# Mutating an antibody Fv against archaeal universal stress protein A

This site on universal stress protein A posed a mixed chemical problem. Acidic and basic side chains lay close to a helix displaying alanine, isoleucine and tyrosine, so a binder had to cover nonpolar surface without stranding charges away from water. All structures and outcomes here were computed rather than measured, so even plausible binding effects remain predictions.

Target sequence: MKMNVLLATDGKPHSDKAVSYAIEYSERFGANLFIVFVVSPRHGEDRDAIIKYGMGVLETLKQQALEKKIPVTTMLEAGNPYEATLAVSDRIKADAIIVGTSGKTVLDRALIGSVSEYIVRNAKCTVIVVR

Starting Fv: VH: QVQLQQSGDDLVKPGASVKLSCKASGYTSTKIIMDWIKQRPGQGLEWIGRIDFEDRETYYNEIFKGKATLTVDISSSTAYIQLSSLSSEDSAVYFCARFVKFLKMYAYWGQGTSVTVSS VL: DIQMTQSPASLSASVGETVTITCRTSGDIEKELAWYQQKQGKSPQLLVYNAGFRGDGVPSRFSGSGSVTQYTLKISSLQPEDFGNYYCQHATDTSTTFGGGTKVEIK

A model of the two together, with the target as the first chain:
């Protein structure tokens, strides 16, 4: 049986390494790749613009995975980013969750963002944090 | 879906003040962030400042501190800019634009208000 | 404080040509860059955000690219309605900066 691998991304440059890692990981191990973008209710009236952005991110990443013949499913979810990511992980019975870091630091180039940190602490499967 | 309707053009005298409005219609949301942008005739876009409707926090371009004051009336979903001590350098078109914080861009712009300062 | 240098200040091109406008930044802005078109007497209109995402209803002949400190807007197969001014824009949570603008004229 193929592994199920979940990538959570906000589509921003600080997540680019996690995206590359997830695609290479899935290609190398023949995994099913699931990609989630979470839209937070805190965006208020910007929600529609962010949904369109997230759909574009997911479509771009889907095409990259398909070019490498990786079985891929994309999901746009609403809610708190870490809770929604964990809920998707449970739903797909993920073997691994791949996330990036927040990417910005004055003192430490490799800080884990608060969403990534929460996922590491609360996931029921392997979590891979890509720097 | 947010539409931004700005107040009508003004002709004002040097030394006066003017208050321009920008109404966000179709909404009663406190999660709007509004920016003001100046454009002199034949010139580029110059950012004036930003106001968050929810907490009324303001940010200004340093060169407009003391010139511009940004306020909001949340009940009418209207943003205001007050320009003080007007001079010919203040003659310009003033735009409001809704700032999309997550994407760091302006999805919607008002039609602009022309202010002419003449003696 | 990020400084933005937009080039060229003006260009002339024929309908059907491809043109490129460049925006250089004084530091890494992590692709937080947008492009706007402004026609004479009108408000700016969003073309591209996050360096390469097209806004609603923007024709596919407009494409953005770039990273770190150098960004480009490409207009392929220039059309008569594409004349006007173009501006790049970067913003943080607390500030916004516009490029100096590029006037695109038909030859």
């Amino acid at each position: 049986m193929k592994m199920n691998v979940l990538l959570a991304t906000d589509g921003k440059p600080h997540s680019d390494k996690a995206v590359s890692y997830a695609i290479e990981y899935s290609e190398r191990f023949g995994a099913n790749l699931f990609i989630v973008f979470v839209v937070s209710p805190r965006h208020g009236e910007d929600r529609d613009a962010i949904i369109k952005y997230g759909m574009g991110v997911l479509e771009t990443l889907k095409q990259q995975a398909l070019e490498k013949k990786i079985p891929v499913t994309t999901m746009l979810e609403a809610g708190n980013p870490y809770e929604a990511t964990l809920a998707v992980s449970d739903r797909i019975k993920a073997d691994a969750i791949i996330v990036g870091t927040s990417g910005k630091t004055v003192l430490d180039r490799a800080l884990i963002g608060s969403v990534s940190e929460y996922i590491v602490r609360n996931a029921k499967c392997t979590v891979i944090v890509v720097r | 879906q947010v539409q931004l309707q700005q107040s009508g053009d003004d002709l004002v005298k040097p030394g006066a003040s003017v208050k321009l409005s920008c109404k966000a219609s179709g909404y009663t949301s406190t999660k709007i962030i509004m920016d003001w942008i100046k454009q002199r005739p034949g010139q580029g876009l110059e950012w004036i400042g930003r106001i968050d409707f929810e907490d009324r926090e303001t940010y200004y371009n340093e060169i407009f501190k003391g010139k511009a004051t940004l306020t909001v009336d949340i009940s009418s979903s209207t943003a205001y800019i007050q320009l003080s001590s007007l001079s010919s350098e203040d003659s310009a078109v003033y735009f409001c634009a809704r700032f999309v914080k997550f994407l760091k861009m302006y999805a919607y712009w008002g039609q602009g208000t022309s202010v002419t300062v003449s003696s | 404080d990020i400084q933005m240098t937009q080039s060229p200040a003006s260009l002339s091109a024929s309908v059907g040509e491809t043109v490129t406008i460049t925006c250089r930044t004084s530091g890494d802005i992590e692709k937080e860059l947008a492009w706007y078109q402004q026609k004479q007497g009108k408000s700016p209109q969003l073309l591209v955000y996050n360096a390469g995402f097209r806004g609603d209803g923007v024709p596919s002949r407009f494409s953005g690219s770039g990273s770190v400190t150098q960004y480009t807007l490409k207009i392929s197969s220039l059309q008569p309605e594409d004349f006007g001014n173009y501006y790049c824009q970067h913003a943080t949570d607390t500030s916004t900066t516009f490029g100096g603008g590029t006037k695109v004229e038909i030859k």

Numbering is sequential along each chain and follows no antibody scheme. Binder residues carry VH or VL, and unprefixed residues belong to the target. Each step was made from and compared with the template, the best design up to that point.

## Step 1: VH V100S and VL E30W

VH V100 in CDR-H3 rested against D46, while VL E30 in CDR-L1 grazed P13. The calculation strongly disfavored the pair. The tryptophan lay against P13, but the serine found no steady partner. The pose shifted and VH R98 lost its bonds to E45 and D46, which probably contributed to the drop.

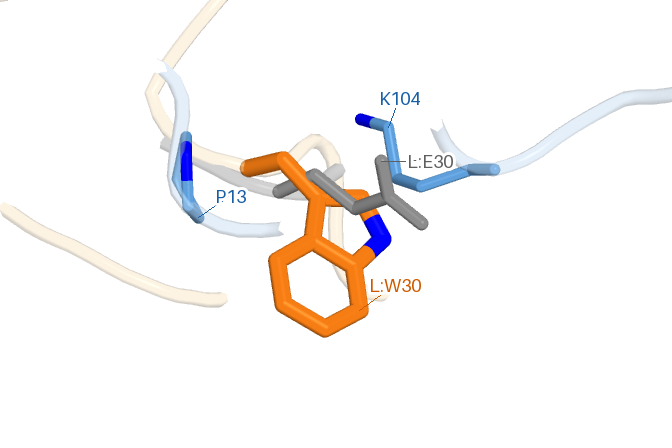
VL E30W near P13 and K104, with the old side chain gray, the new one orange and target residues blue. Here and below, any dashes link polar atoms that lie close in one sampled model; the text follows the consensus of the predictions, so the two can differ.

## Step 2: VH Y27A and VH V100Q

VH Y27 in CDR-H1 leaned on E45, and VH V100 on D46. This variant was a poorer predicted binder. The glutamine hydrogen-bonded to the D46 backbone, but the alanine no longer reached E45. VH F102 also left H43 and VH L103 left I50, so lost packing may have outweighed the new bond.

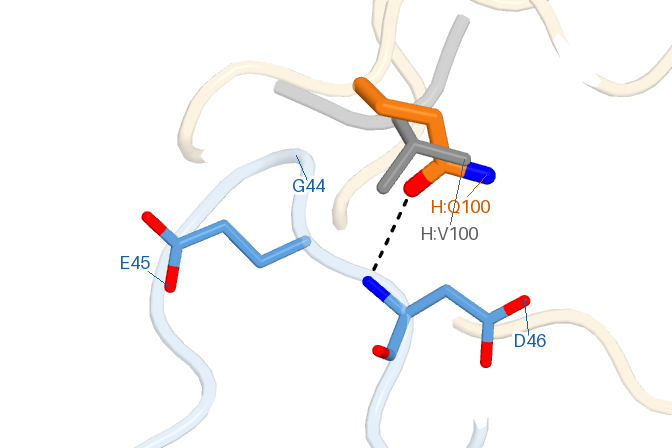
VH V100Q beside G44, E45 and D46.

## Step 3: VH R98G and VL K31S

VH R98 in CDR-H3 formed a salt bridge with D46 and a hydrogen bond to the E45 backbone, and VL K31 touched P13. The combination was disfavored. The serine kept the P13 contact, whereas the glycine made none, and a shifted pose broke the backbone hydrogen bond from VH F102 to K12. Removing the cation beside two acids seemed the likelier cause.

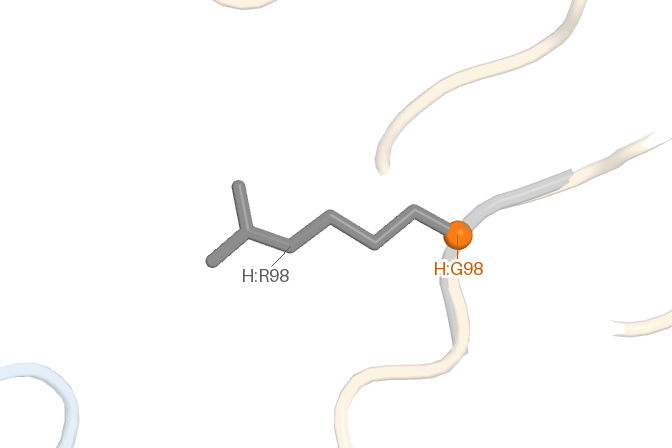
VH R98G, with the old binder laid onto the new pose and no target residue near enough to draw.

## Step 4: VH F102V and VL Y49A

VH F102 in CDR-H3 nestled among K12, H43, I50 and Y53, and framework residue VL Y49 also met Y53. Predicted binding was about unchanged, and the template stayed. The valine retained only I50, while the alanine still touched Y53. In a shifted pose, VL K31 paired with D16 and VL F53 reached G11 and T60, perhaps compensating for the missing rings.

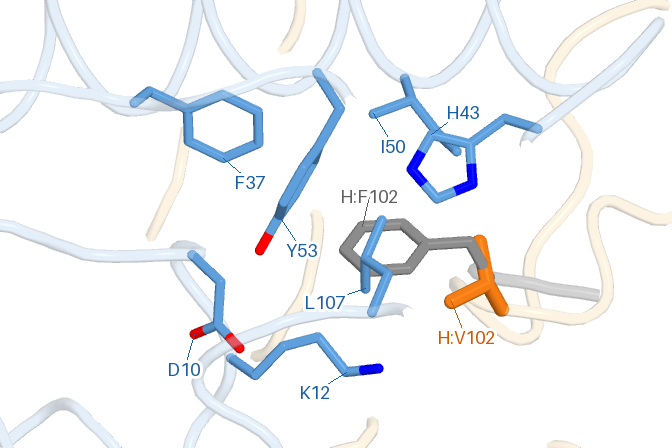
VH F102V among K12, F37, H43, I50 and Y53.

## Step 5: VH Y27H and VH R98Y

Both original residues contacted E45, with VH R98 also bridging to D46. The result was a much poorer predicted binder. The histidine made no lasting contact, and the tyrosine only brushed the two acids. A neutral ring presumably could not replace arginine's charge, though both mutations may have contributed.

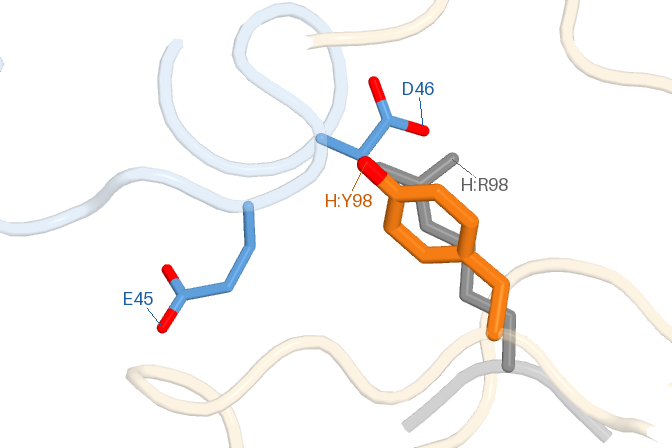
VH R98Y next to E45 and D46.

## Step 6: VH R98K and VH L103F

VH R98 held E45 and D46, while VH L103 in CDR-H3 covered A49, I50 and Y53 on the helix. The calculation disfavored these mutations. Lysine preserved the salt bridge but not the backbone hydrogen bond, and phenylalanine lost A49. VL Y49 and VL N50 also lost interactions with Y53, suggesting that the larger ring disturbed the neighboring fit.

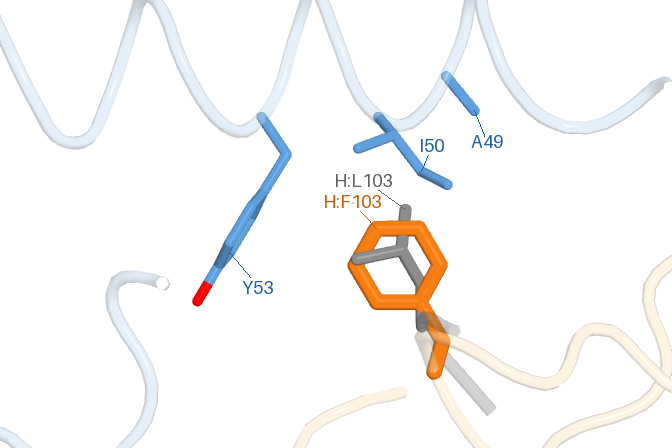
VH L103F with A49, I50 and Y53.

## Step 7: VH S29G and VH F102K

VH S29 in CDR-H1 hydrogen-bonded to E45, and VH F102 sat against K12, H43, I50 and Y53. This pair was heavily disfavored. No reliable pose emerged, so contacts could not explain the result. On general chemistry, lysine would be awkward between nonpolar side chains and the positive K12.

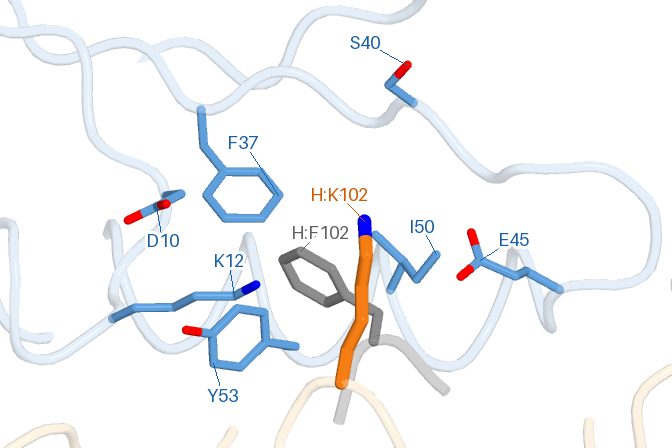
VH F102K shown with D10, K12, F37, I50 and Y53.

## Step 8: VH Y27W and VL N50F

VH Y27 lay against E45, and VL N50 in CDR-L2 hydrogen-bonded to Y53. The calculation had no clear preference, so neither mutation was kept. Tryptophan maintained the E45 contact, the new phenylalanine packed against K12 and Y53, and VH F102 reached F37. Added packing apparently balanced the lost hydrogen bond.

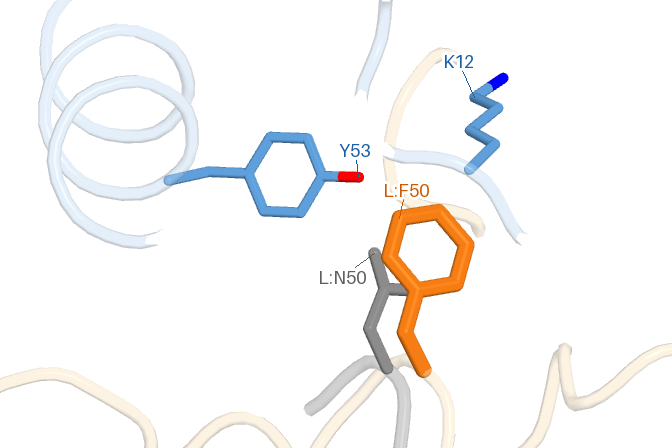
VL N50F near K12 and Y53.

## Step 9: VH A107R and VL A91G

Neither alanine, in CDR-H3 and CDR-L3 respectively, had a steady target contact. The variant was favored by the calculation and became the template. The arginine formed a salt bridge with D48 and touched A49, while the glycine made no contact. VH F102 gained F37, although VH R98 lost its bond to the E45 backbone. Another cation beside the acidic stretch was a plausible explanation, but the mutations were not tested separately.

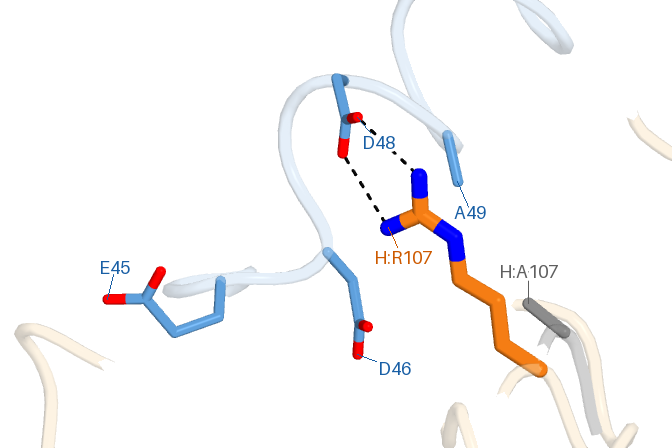
VH A107R alongside E45, D46, D48 and A49.

## Step 10: VH Y27R and VL E30Q

In the new template, VH Y27 still met E45, while VL E30 touched P13 and formed a salt bridge with K104. Predicted binding stayed about level, leaving the template in place. Arginine kept E45 and glutamine kept P13, but the K104 bridge disappeared, as did hydrogen bonds from VH T28 and VH S29 to E45. The contacts did not show why those losses were tolerated.

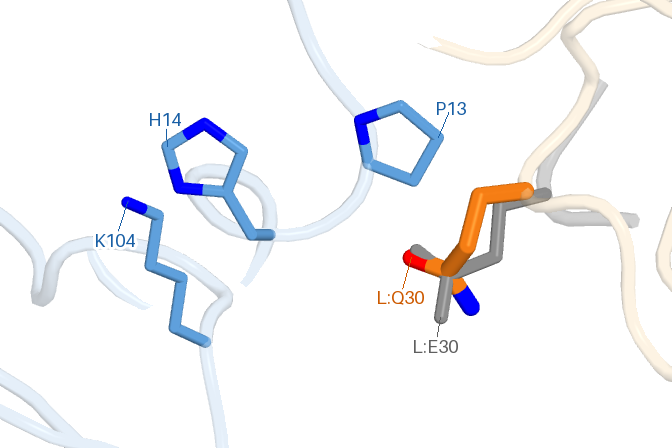
VL E30Q beside P13, H14 and K104.

## Step 11: VH R107K and VL E32S

VH R107 engaged D48 and A49, whereas VL E32 in CDR-L1 only skimmed K12. Replacing them gave a poorer predicted binder. The lysine lost the arginine's contacts and sat near the like-charged K52, and the serine had no steady partner. Arginine's reach and broad guanidinium group may therefore have mattered beyond charge alone.

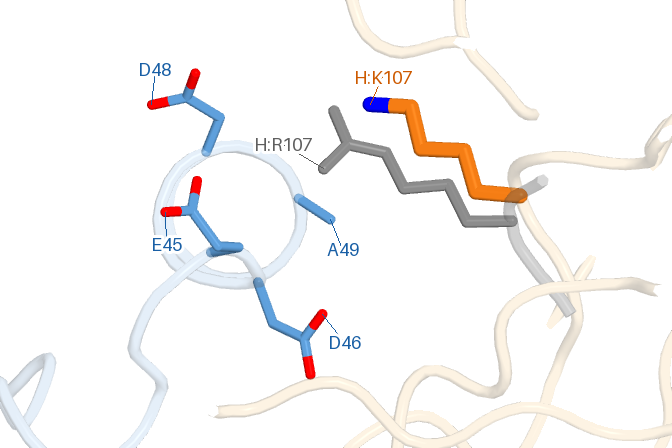
VH R107K with E45, D46, D48 and A49.

## Step 12: VH K31D and VL K31V

The CDR-H1 lysine rested on R42, and the CDR-L1 lysine on P13. The calculation preferred the template, disfavoring this pair. Valine retained P13, but aspartate hardly reached R42 despite their opposite charges, and VH S29 stopped packing against E45. Looser CDR-H1 contact was one possible cause.

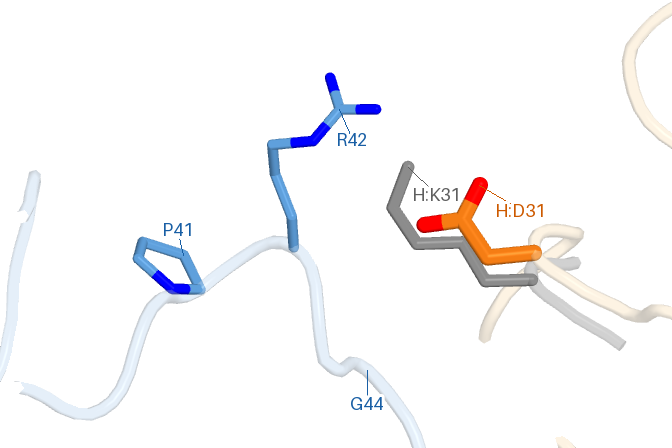
VH K31D near P41, R42 and G44.

## Step 13: VH S29L and VH F102I

VH S29 bonded to E45 through its backbone, and VH F102 contacted K12, F37, H43, I50 and Y53. A far poorer predicted binder resulted. Leucine lost E45, while isoleucine kept the K12 hydrogen bond but packed only against H43 and I50. The pose moved, breaking the VH T28 bonds to E45 and the VH R107 bridge to D48. Disturbing both loops together probably cost more than a new bridge from VH E54 to R42 returned.

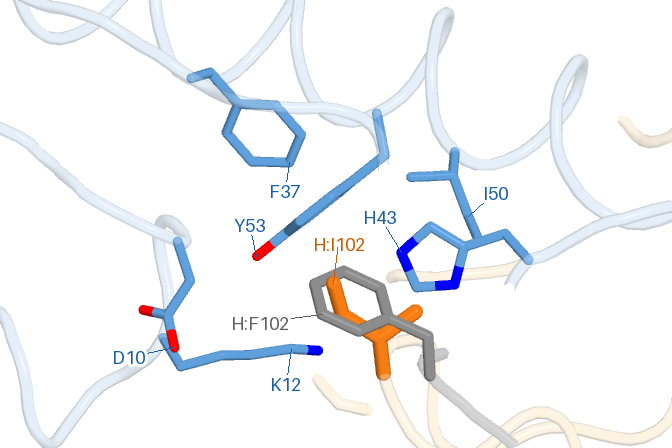
VH F102I amid K12, F37, H43, I50 and Y53.

## Step 14: VH S29Y and VH F102L

Again, VH S29 started on E45 and VH F102 in the pocket around I50. These replacements were also strongly disfavored. Tyrosine touched G44 instead of E45, and leucine held K12 and I50 but missed F37, H43 and Y53. Salt bridges from VH R107 to D48 and VL D56 to K52 vanished. Bulk at VH 29 and reduced pocket coverage could each have been responsible.

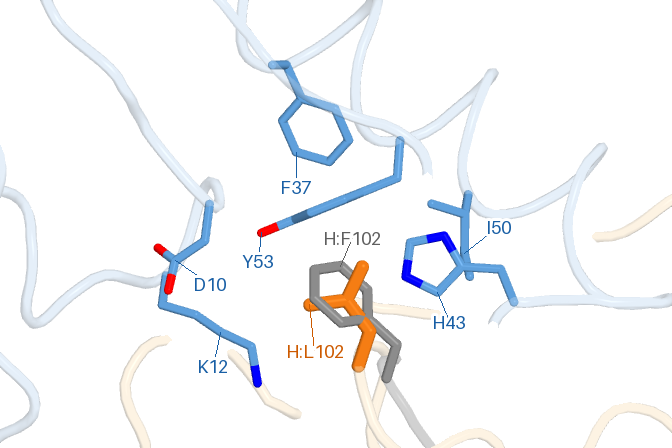
VH F102L surrounded by K12, F37, H43, I50 and Y53.

## Step 15: VH K31D and VL R54L

VH K31 lay against R42, while VL R54 in CDR-L2 had no stable contact. This variant was a better predicted binder and became the template. In a shifted pose, the leucine's backbone hydrogen-bonded to K52, and the aspartate had no steady partner. VH V2 and VH T28 gained contacts with E45, VH S29 reached H43, and VH R107 traded D48 for D46. Since VH K31D had also appeared in step 12, the difference pointed to its companion mutations, possibly acting through the pose.

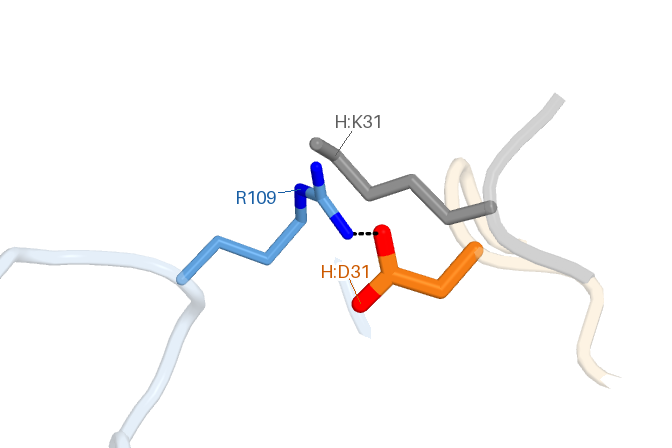
VH K31D with target R109, the old binder laid onto the new pose.

## Step 16: VH T30Q and VH L103I

VH T30 in CDR-H1 shared a backbone-to-backbone hydrogen bond with R42, and VH L103 covered A49, I50 and Y53. The pair was disfavored by the calculation. Glutamine added a hydrogen bond and packing with R42, and isoleucine kept the same partners. VH S29 exchanged a bond to E45 for one to the R42 backbone, but otherwise the contacts offered little explanation.

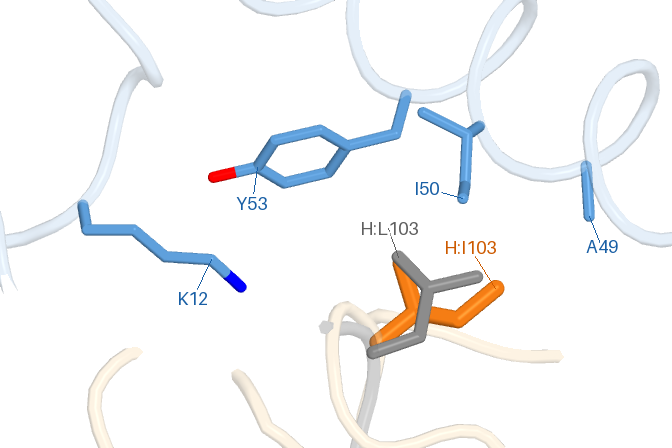
VH L103I beside K12, A49, I50 and Y53.

## Step 17: VH R107G and VL L54I

VH R107 now bridged to D46, bonded to the E45 backbone and touched A49, while the VL L54 backbone held K52. The calculation disfavored this variant by a wide margin. Neither new residue made steady contact, and as the pose shifted, CDR-H1 lost interactions with R42, H43 and E45. Deleting the arginine side chain was a likely cause, although the VL mutation could have contributed.

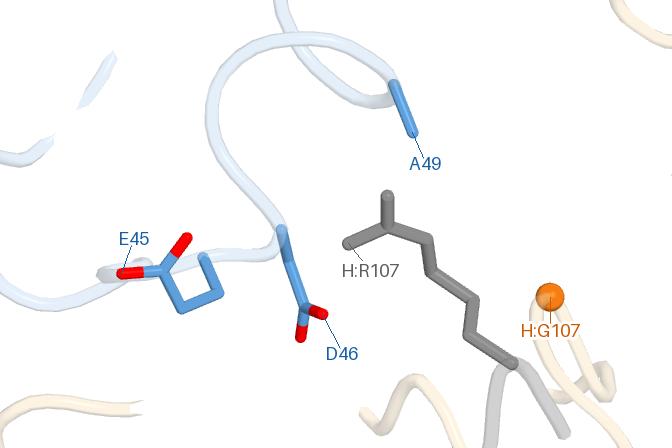
VH R107G next to E45, D46 and A49.

## The final design

The best design came from step 15 and carried VH K31D, VH A107R, VL R54L and VL A91G. It was a far better predicted binder than the start, with a confidently modelled interface.

Final Fv: VH: QVQLQQSGDDLVKPGASVKLSCKASGYTSTDIIMDWIKQRPGQGLEWIGRIDFEDRETYYNEIFKGKATLTVDISSSTAYIQLSSLSSEDSAVYFCARFVKFLKMYRYWGQGTSVTVSS VL: DIQMTQSPASLSASVGETVTITCRTSGDIEKELAWYQQKQGKSPQLLVYNAGFLGDGVPSRFSGSGSVTQYTLKISSLQPEDFGNYYCQHGTDTSTTFGGGTKVEIK

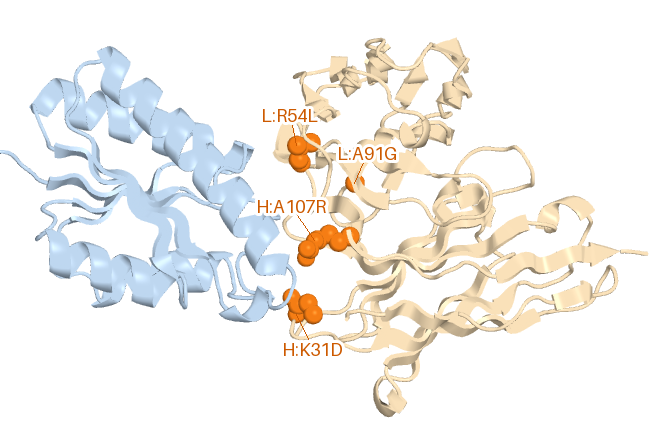
The final complex, with the target pale blue, the binder pale orange and side chains that differ from the start as orange spheres.

## What this target wanted

The predictions favored arginines at VH 98 and VH 107, facing E45 and D46. Every variant replacing either arginine fared worse, even with lysine. Small polar residues at VH 28 to 30 supplied hydrogen bonds to E45 and R42, while valine at VH 100 packed against D46.

On the nonpolar side, the predictions favored keeping phenylalanine at VH 102, spanning K12, F37, I50 and Y53, and leucine at VH 103 over A49, I50 and Y53. Valine at VH 102 was tolerated in one shifted pose, so the ring was not indispensable. VL Y49, VL N50 and VL F53 lined the helix, and with leucine at VL 54 the backbone reached K52.

The computed results argued against removing those arginines, enlarging VH 29, making VH 100 polar or putting lysine at VH 102. Because mutations always came in pairs, each single-position preference remained an inference.